Mutations in a minibinder against a bacterial carrier domain-containing protein

The starting design was an 89-residue minibinder that set three helices against a bacterial carrier domain-containing protein. Every structure and binding effect described here was predicted by a model, and none is an experimental finding.

Target: MSGSQNEKLKYELKKLIIETCRKTVTPESVSDDEPILGSDSVLGLDSLDVLELSVVFKSRYGVRIADSKEALRVMKSINTLADIIQPE

Starting design: VSLRKLKRYFRRYLRDRRENGSSAGLDKLRRQARRYARRQARRAGASSPAAFRRAYRRAMDRALAEQFKMIDAEDVEEEDEEEEEDEDD

This is the structural model for those sequences.
Amino acid sequence: MSGSQNEKLKYELKKLIIETCRKTVTPESVSDDEPILGSDSVLGLDSLDVLELSVVFKSRYGVRIADSKEALRVMKSINTLADIIQPE
Amino acid sequence: VSLRKLKRYFRRYLRDRRENGSSAGLDKLRRQARRYARRQARRAGASSPAAFRRAYRRAMDRALAEQFKMIDAEDVEEEDEEEEEDEDD
Repeated sequence: MSGSQNEKLKYELKKLIIETCRKTVTPESVSDDEPILGSDSVLGLDSLDVLELSVVFKSRYGVRIADSKEALRVMKSINTLADIIQPE
Repeated sequence: VSLRKLKRYFRRYLRDRRENGSSAGLDKLRRQARRYARRQARRAGASSPAAFRRAYRRAMDRALAEQFKMIDAEDVEEEDEEEEEDEDD
């Protein structure tokens, strides 16, 4: 089962992002396929948020993110992030 | 704050998070990173708000690039900070 099919994992990721970045939205308001980054996202993460999340994702899930380009790719959406954490 | 100092603050943050599970230094990191970027943007002599924002963004991206390298190097934790001595940071 890939991570994007794991609803429990995706819910945990939404909670973790919201808590780490101190957002006021609920996990239920975060779409699985929407961009996580940028001003149009419900999360509205900036580059400092991305850095913090990269630290957290490496610590919590062992995700290796070597630069901001990879961070943008990894954090394209909740589904993308989940598939990277649990590819199958 | 200088880029070198910002890197040292981040290195300490990574160590504290790893050893104690603490994110206590995060607010300081955010403040110092924004201060660094703002200072660099002012030194660039931006003639408009848009130019200032672009220079700010470039400075922030530069700092982030250095900090990402430090996350990746985290696996070699004991060699990096205790020196205080010389050029090998």

The binder gathered around a target helix bearing the hydrophobic residues L48, L51 and V55. From binder helix 1, F10, Y13 and L14 lay against V55, with F10 also reaching L51. Binder helix 2 met target L48 and made salt bridges to R22, D49 and E52. Binder helix 3 ran across target L48 and L51 toward the loop from R64 to D67. Each trial mutated the baseline, meaning the best design up to that point, and was compared with it.

Trial 1 made M60Y and F68Y in helix 3. Of the starting design and this variant, the better predicted binder was the variant. Binder M60 had rested on target L48, whereas Y60 lay against D46 and S47 and hydrogen bonded to D46. Binder Y68 kept the phenylalanine's contacts with target L51, S54, I65 through S68, and A71. Elsewhere, binder L26 and L29 reached target L48 and binder D61 hydrogen bonded to S47, while the salt bridges to target R22 and E52 and the packing of binder R34 were lost. A ring tipped with a hydroxyl plausibly suited the polar residues beside the hydrophobic patch, although neither mutation could be credited alone. Both were carried forward.

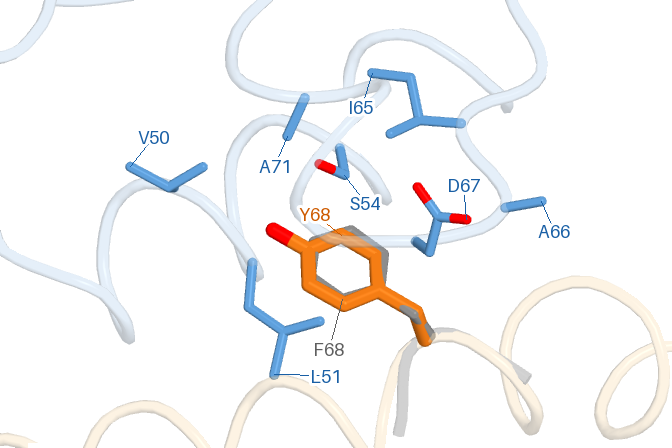
F68Y among target L51, S54, I65, A66, D67 and A71, with the old side chain gray, the new one orange and target residues blue. Throughout, dashed lines are the polar contacts of just the one model drawn; the text follows the consensus of the predictions, so the two can differ.

Trial 2 made Q67F in helix 3 and E74G in the loop after it. Relative to the baseline, the pair strengthened the predicted association. Binder position 67 touched target L51 before and after, but now offered the leucine a nonpolar ring in place of an amide. Position 74 had no lasting contact in either form. Binder Y13 and R17 came onto target E52, R17 with a salt bridge, while the hydrogen bonds from binder Y60 to D46 and from binder D61 to S47 disappeared. Better burial of L51 was a reasonable explanation, though removing the glutamate may also have mattered. Both mutations joined the baseline.

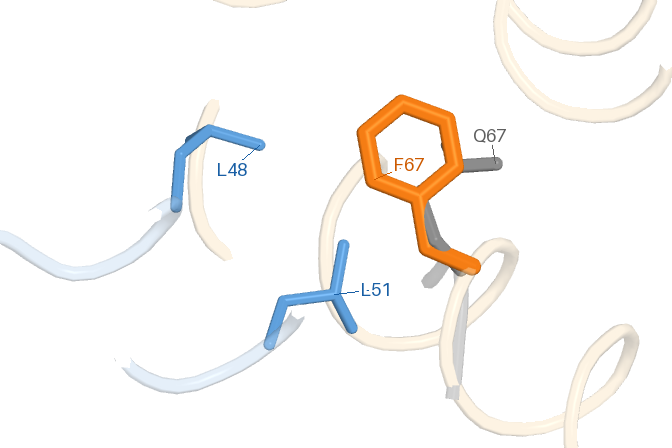
Q67F beside target L48 and L51.

Trial 3 made Y60K and Y68F. The model estimated that they diminished binding. In the baseline, binder Y60 hydrogen bonded to target S47 and leaned on L48, but the flexible lysine only grazed S47. Binder F68 retained the tyrosine's contacts with target L51 and I65 through S68. The visible loss was therefore at position 60, although a cost from removing the hydroxyl at 68 could not be excluded. The baseline stayed.

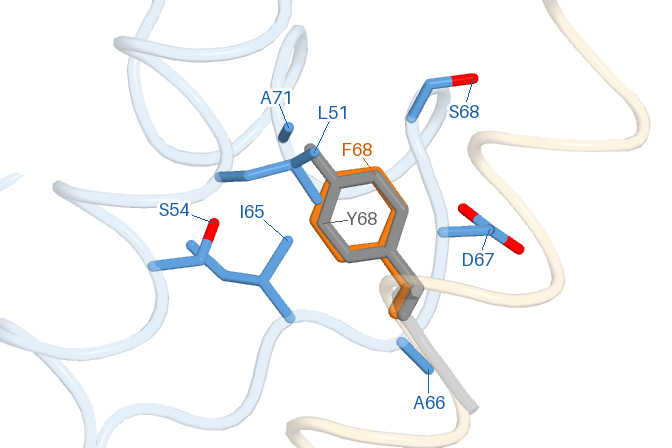
Y68F with target L51, S54, A71 and the stretch from I65 to S68.

Trial 4 made Y60L and Y68F. Between this variant and the baseline, the model preferred the baseline, which was kept. Binder L60, shorter than tyrosine and unable to hydrogen bond through its side chain, made no steady contact. Binder F68 held the same patch and added target S54, while binder Y13 let go of target E52 and R17 stopped packing on it. Neither a charged nor an aliphatic residue had reproduced Y60's hold on the target, but both had been tested only alongside Y68F.

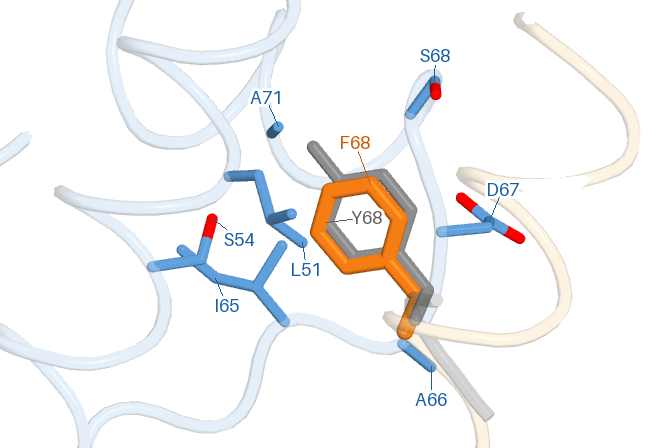
Y68F near target L51, S54, I65, A66, D67 and S68.

Trial 5 made F10M in helix 1 and Y68Q in helix 3. Compared with the baseline, they greatly weakened the predicted association. Binder F10 and Y68 had both packed on target L51, and Y68 had also covered I65 through S68. The model could not place the variant with confidence, so there were no new contacts to read. Removing both rings may have left too little nonpolar surface around L51. Neither mutation was retained.

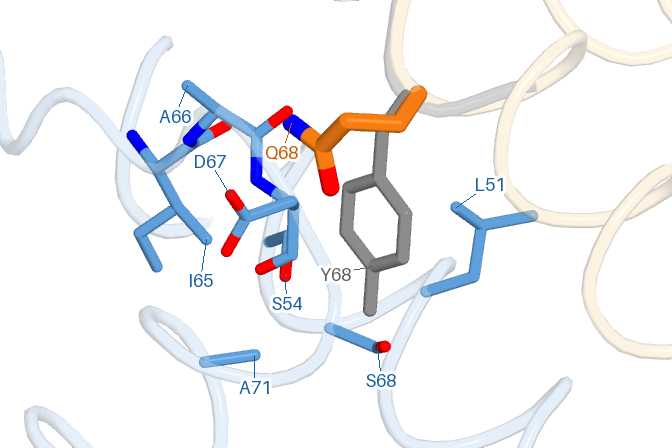
Y68Q, with the variant laid onto the baseline's pose, near target L51, S54 and I65 through S68.

Trial 6 made Y13F in helix 1 and D72E in helix 3. By the model's estimate, they boosted binding. Binder F13 still lay against target E52 but gave up the tyrosine's hydrogen bond, and binder S23, in a loop, now hydrogen bonded to E52 and to the backbone of target T20. Binder E72 preserved the aspartate's salt bridge to target R64 and, being one carbon longer, also packed against it. Either the new bonds from S23 or the closer fit at R64 could have contributed. Both mutations were carried forward.

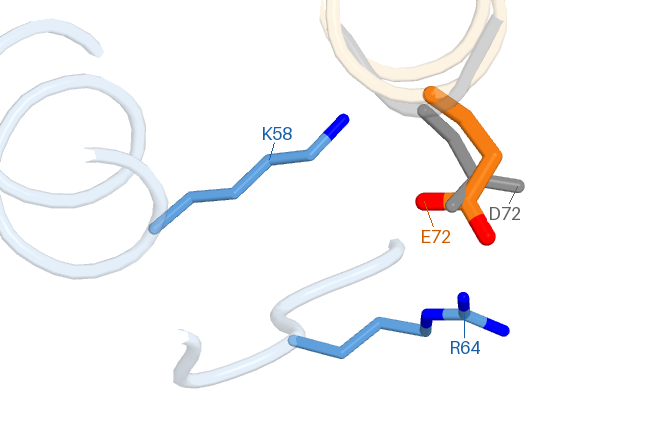
D72E beside target K58 and R64.

Trial 7 made R17I in helix 1 and F67V in helix 3. Of the variant and the baseline, the baseline was by far the better predicted binder, and it remained in place. Binder R17 had packed against target E52 and paired with its charge, while binder F67 had spanned target L48 and L51. The variant had no reliable placement. Isoleucine cannot form a salt bridge and valine has far less reach than phenylalanine, so either change could have been responsible.

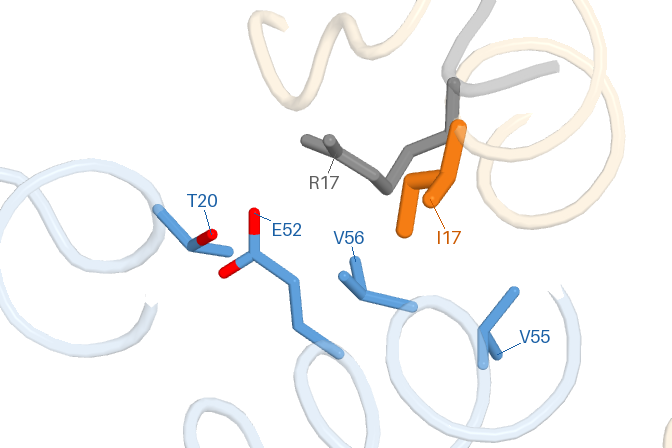
R17I near target T20, E52, V55 and V56.

Trial 8 made S23N and Y68L. Relative to the baseline, they sharply weakened the predicted association and were discarded. Binder S23 had linked target T20 and E52, and binder Y68 had covered target L51 and A66 through S68. The model found no convincing arrangement for the new complex. Leucine's hydrophobicity may have been a poor substitute for a broad, flat ring, or asparagine may have fitted badly where the small serine sat.

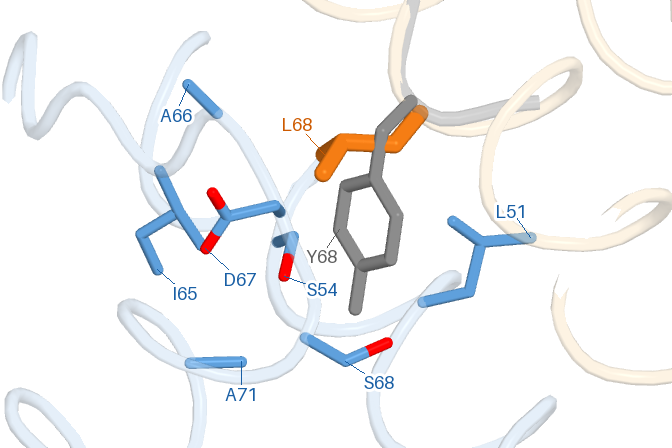
Y68L, with the variant superposed on the baseline's pose, among target L51, S54 and I65 through S68.

Trial 9 made R30M in helix 2 and Y68H. The model estimated that binding was greatly diminished. Binder R30 had formed salt bridges to target D46 and D49 while lying against L48. Methionine could in principle imitate that packing but not the charge, and histidine offered a smaller, more polar ring to the patch around target L51. Because the variant's position was uncertain, these remained chemical inferences. The baseline was unchanged.

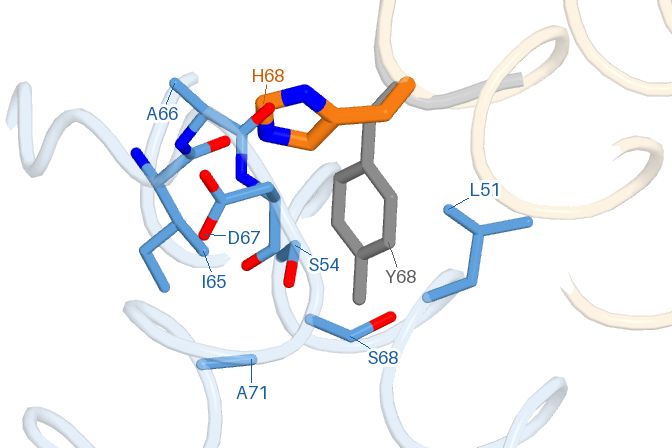
Y68H, with the variant placed on the baseline's pose, beside target L51, A66, D67 and S68.

Trial 10 made I71L and E72Q in helix 3. Neither the variant nor the baseline was clearly the better predicted binder, so the baseline stayed. Binder I71 had packed on target L51 and V55, whereas L71 packed on S54, V55 and K58. The backbone hydrogen bond to target K58 survived. Binder Q72 lost the salt bridge to target R64 and settled against A66. This end of the helix appeared tolerant of conservative changes, unless the two effects cancelled.

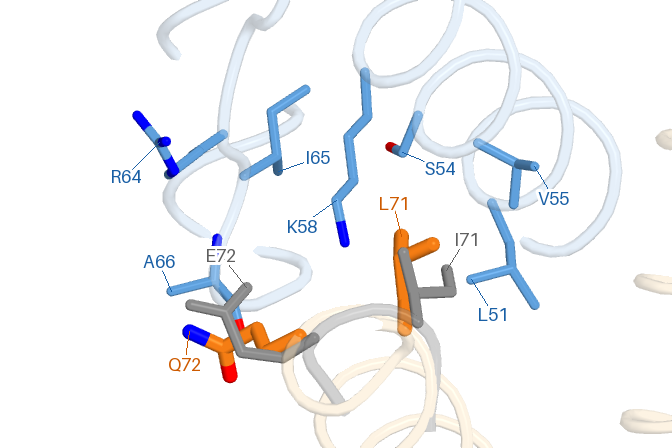
I71L and E72Q with target L51, S54, V55, K58, R64 and A66.

Trial 11 made R17P and Y60L. Against the baseline, they weakened the predicted association by a wide margin and were dropped. Neither new residue held a steady contact, so the salt bridge to target E52 and the hydrogen bond to target S47 both vanished. Binder S23 also lost its bonds to target T20 and E52, and binder L29 left L48. Proline lacks the backbone amide hydrogen that a helix uses, and it may have disturbed helix 1 and the following loop. That would fit a larger loss than in trial 4, which also included Y60L.

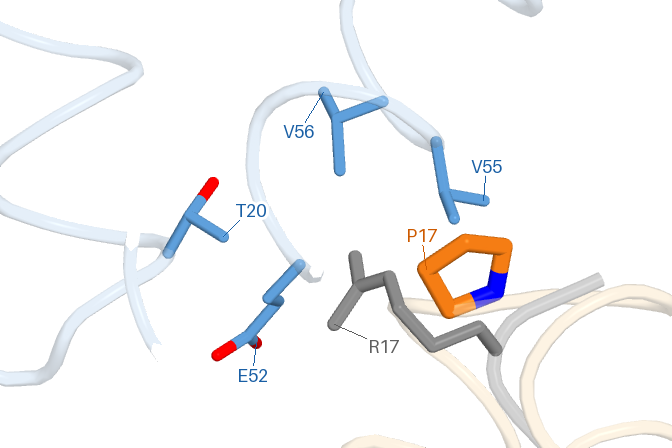
R17P with target T20, E52, V55 and V56.

Trial 12 made F13Y and S23Q. The model estimated that the pair reduced binding. Binder Y13 recovered its hydrogen bond to target E52 in place of the phenylalanine's packing. Binder Q23 kept the bond to the backbone of target T20 but lost E52 and lay against R22. As in trial 6, the preferred arrangement had F13 packing on E52 and S23 supplying the hydrogen bond, perhaps because the short serine could bridge both of its partners. The baseline was kept.

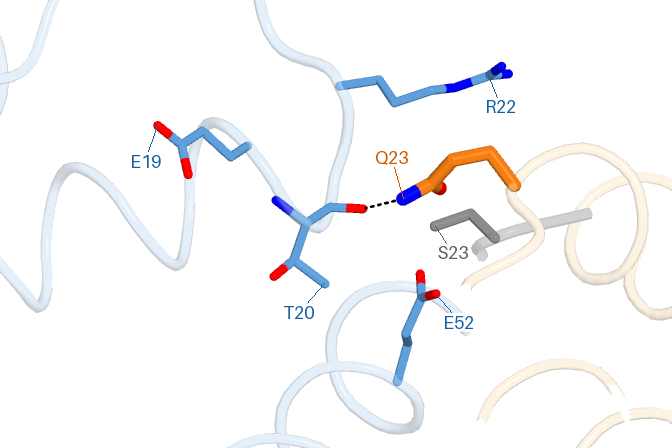
S23Q among target E19, T20, R22 and E52.

Trial 13 made L29M in helix 2 and Y68R. Of the two designs, the baseline was the better predicted binder and was retained. Binder M29 touched target L48 as leucine had, but the binder as a whole sat differently. Binder R68 left the patch at target L51 and A66 through S68 and packed on target L37. A long, charged side chain probably suited the original site poorly, which was consistent with Y68 helping to set the binder's orientation.

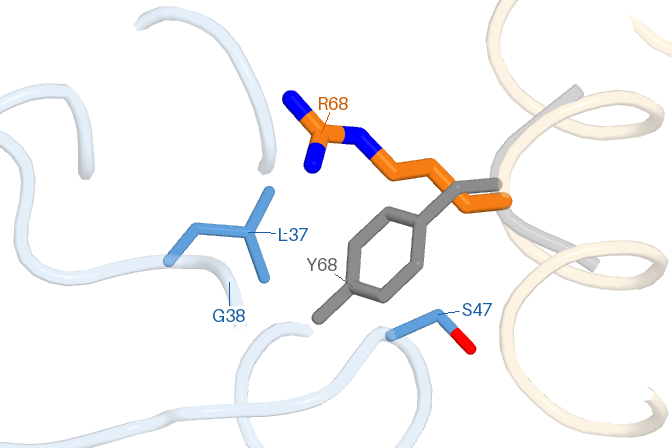
Y68R, with the old binder laid onto the new pose, near target L37, G38 and S47.

Trial 14 made F10V and F67Y. Relative to the baseline, they severely weakened the predicted association and were not kept. Both binder phenylalanines had packed on target L51, with F67 also touching L48, and the variant could not be positioned with any certainty. Valine may have been too short to reach L51, or the new hydroxyl may have been buried among leucines without a partner.

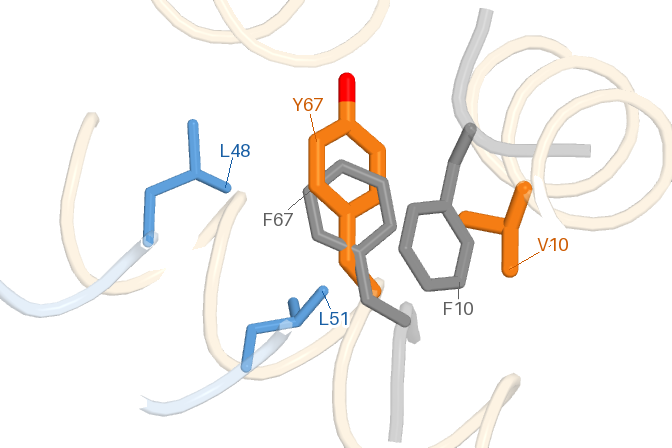
F67Y and F10V beside target L48 and L51.

Trial 15 made L14Y in helix 1 and E72Q. The model estimated that binding was essentially unchanged, and the baseline stayed. Binder Y14 packed on target V55 as leucine had, and binder Y68 added a contact with target I65. Binder Q72 again exchanged target R64 for A66. Together with trial 10, this suggested that the salt bridge to R64 was dispensable.

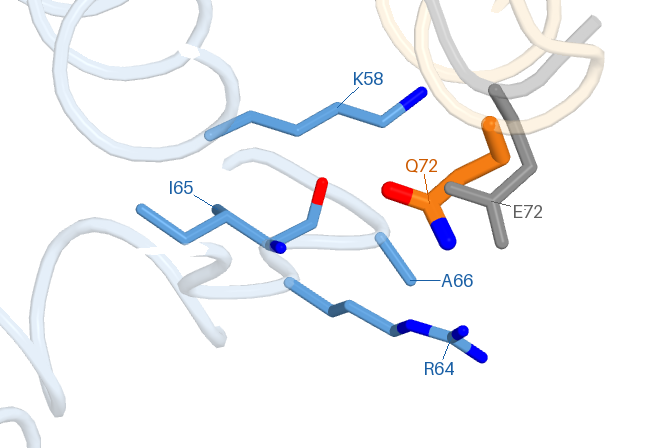
E72Q with target K58, R64, I65 and A66.

Trial 16 made F10M and, in helix 2, Q32N. Of the variant and the baseline, the better predicted binder was the variant, and both mutations were kept. Binder M10 packed on target L51 as phenylalanine had, position 32 had no stable contact before or after, and binder R17 gained packing on target V55. These small differences did not clearly explain the gain, though flexible methionine may have fitted more easily. The result also pointed to Y68Q as the likelier cause of the loss in trial 5, albeit on an earlier baseline.

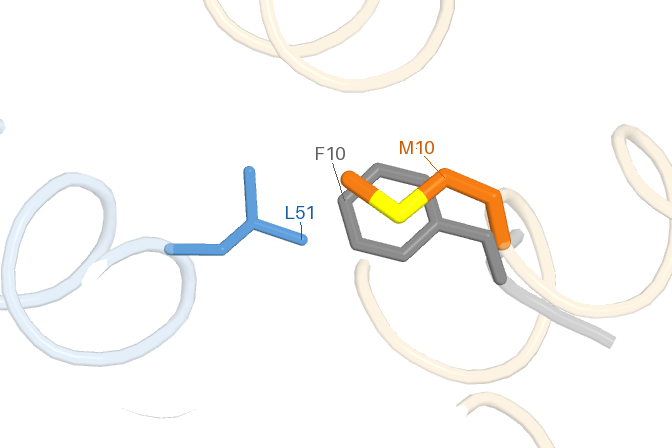
F10M beside target L51.

That variant was the best design overall, with a confidently modelled interface and far better predicted binding than the start. It carried F10M, Y13F, Q32N, M60Y, Q67F, F68Y, D72E and E74G.

Final design: VSLRKLKRYMRRFLRDRRENGSSAGLDKLRRNARRYARRQARRAGASSPAAFRRAYRRAYDRALAEFYKMIEAGDVEEEDEEEEEDEDD

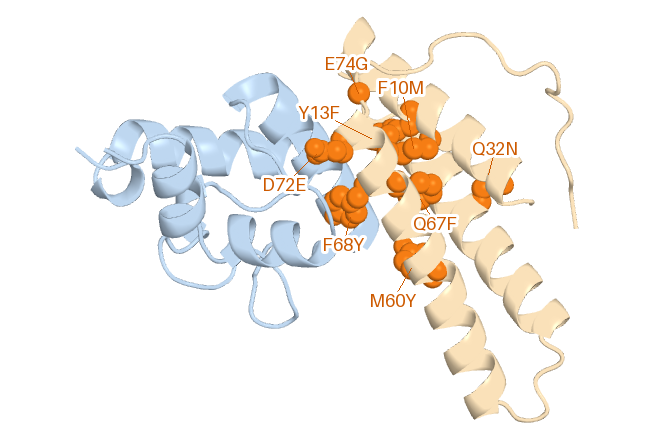
The whole final complex, with the target pale blue, the binder pale orange and side chains that differ from the start as orange spheres.

Because mutations came in pairs, the preferences at single positions are inferences. The predictions favor a binder that covers target L48, L51 and V55 with nonpolar side chains: methionine at 10, phenylalanine at 67 and isoleucine at 71 around L51, leucines at 26 and 29 on L48, and leucine or tyrosine at 14 on V55. They also favor a large aromatic residue at binder position 68, best seen with tyrosine, spanning target L51 and I65 through S68. Around this core they favor matched polar partners: binder R30 for target D46 and D49, binder Y60 for target S47, binder R17 and F13 against target E52, and binder S23 linking E52 to the T20 backbone.

Binder positions 14, 71 and 72 appear to leave room for variation. The predictions argue against glutamine, leucine, histidine or arginine at 68, valine at 10, valine or tyrosine at 67, lysine or leucine at 60, larger amides at 23, and giving up the arginines at 17 and 30.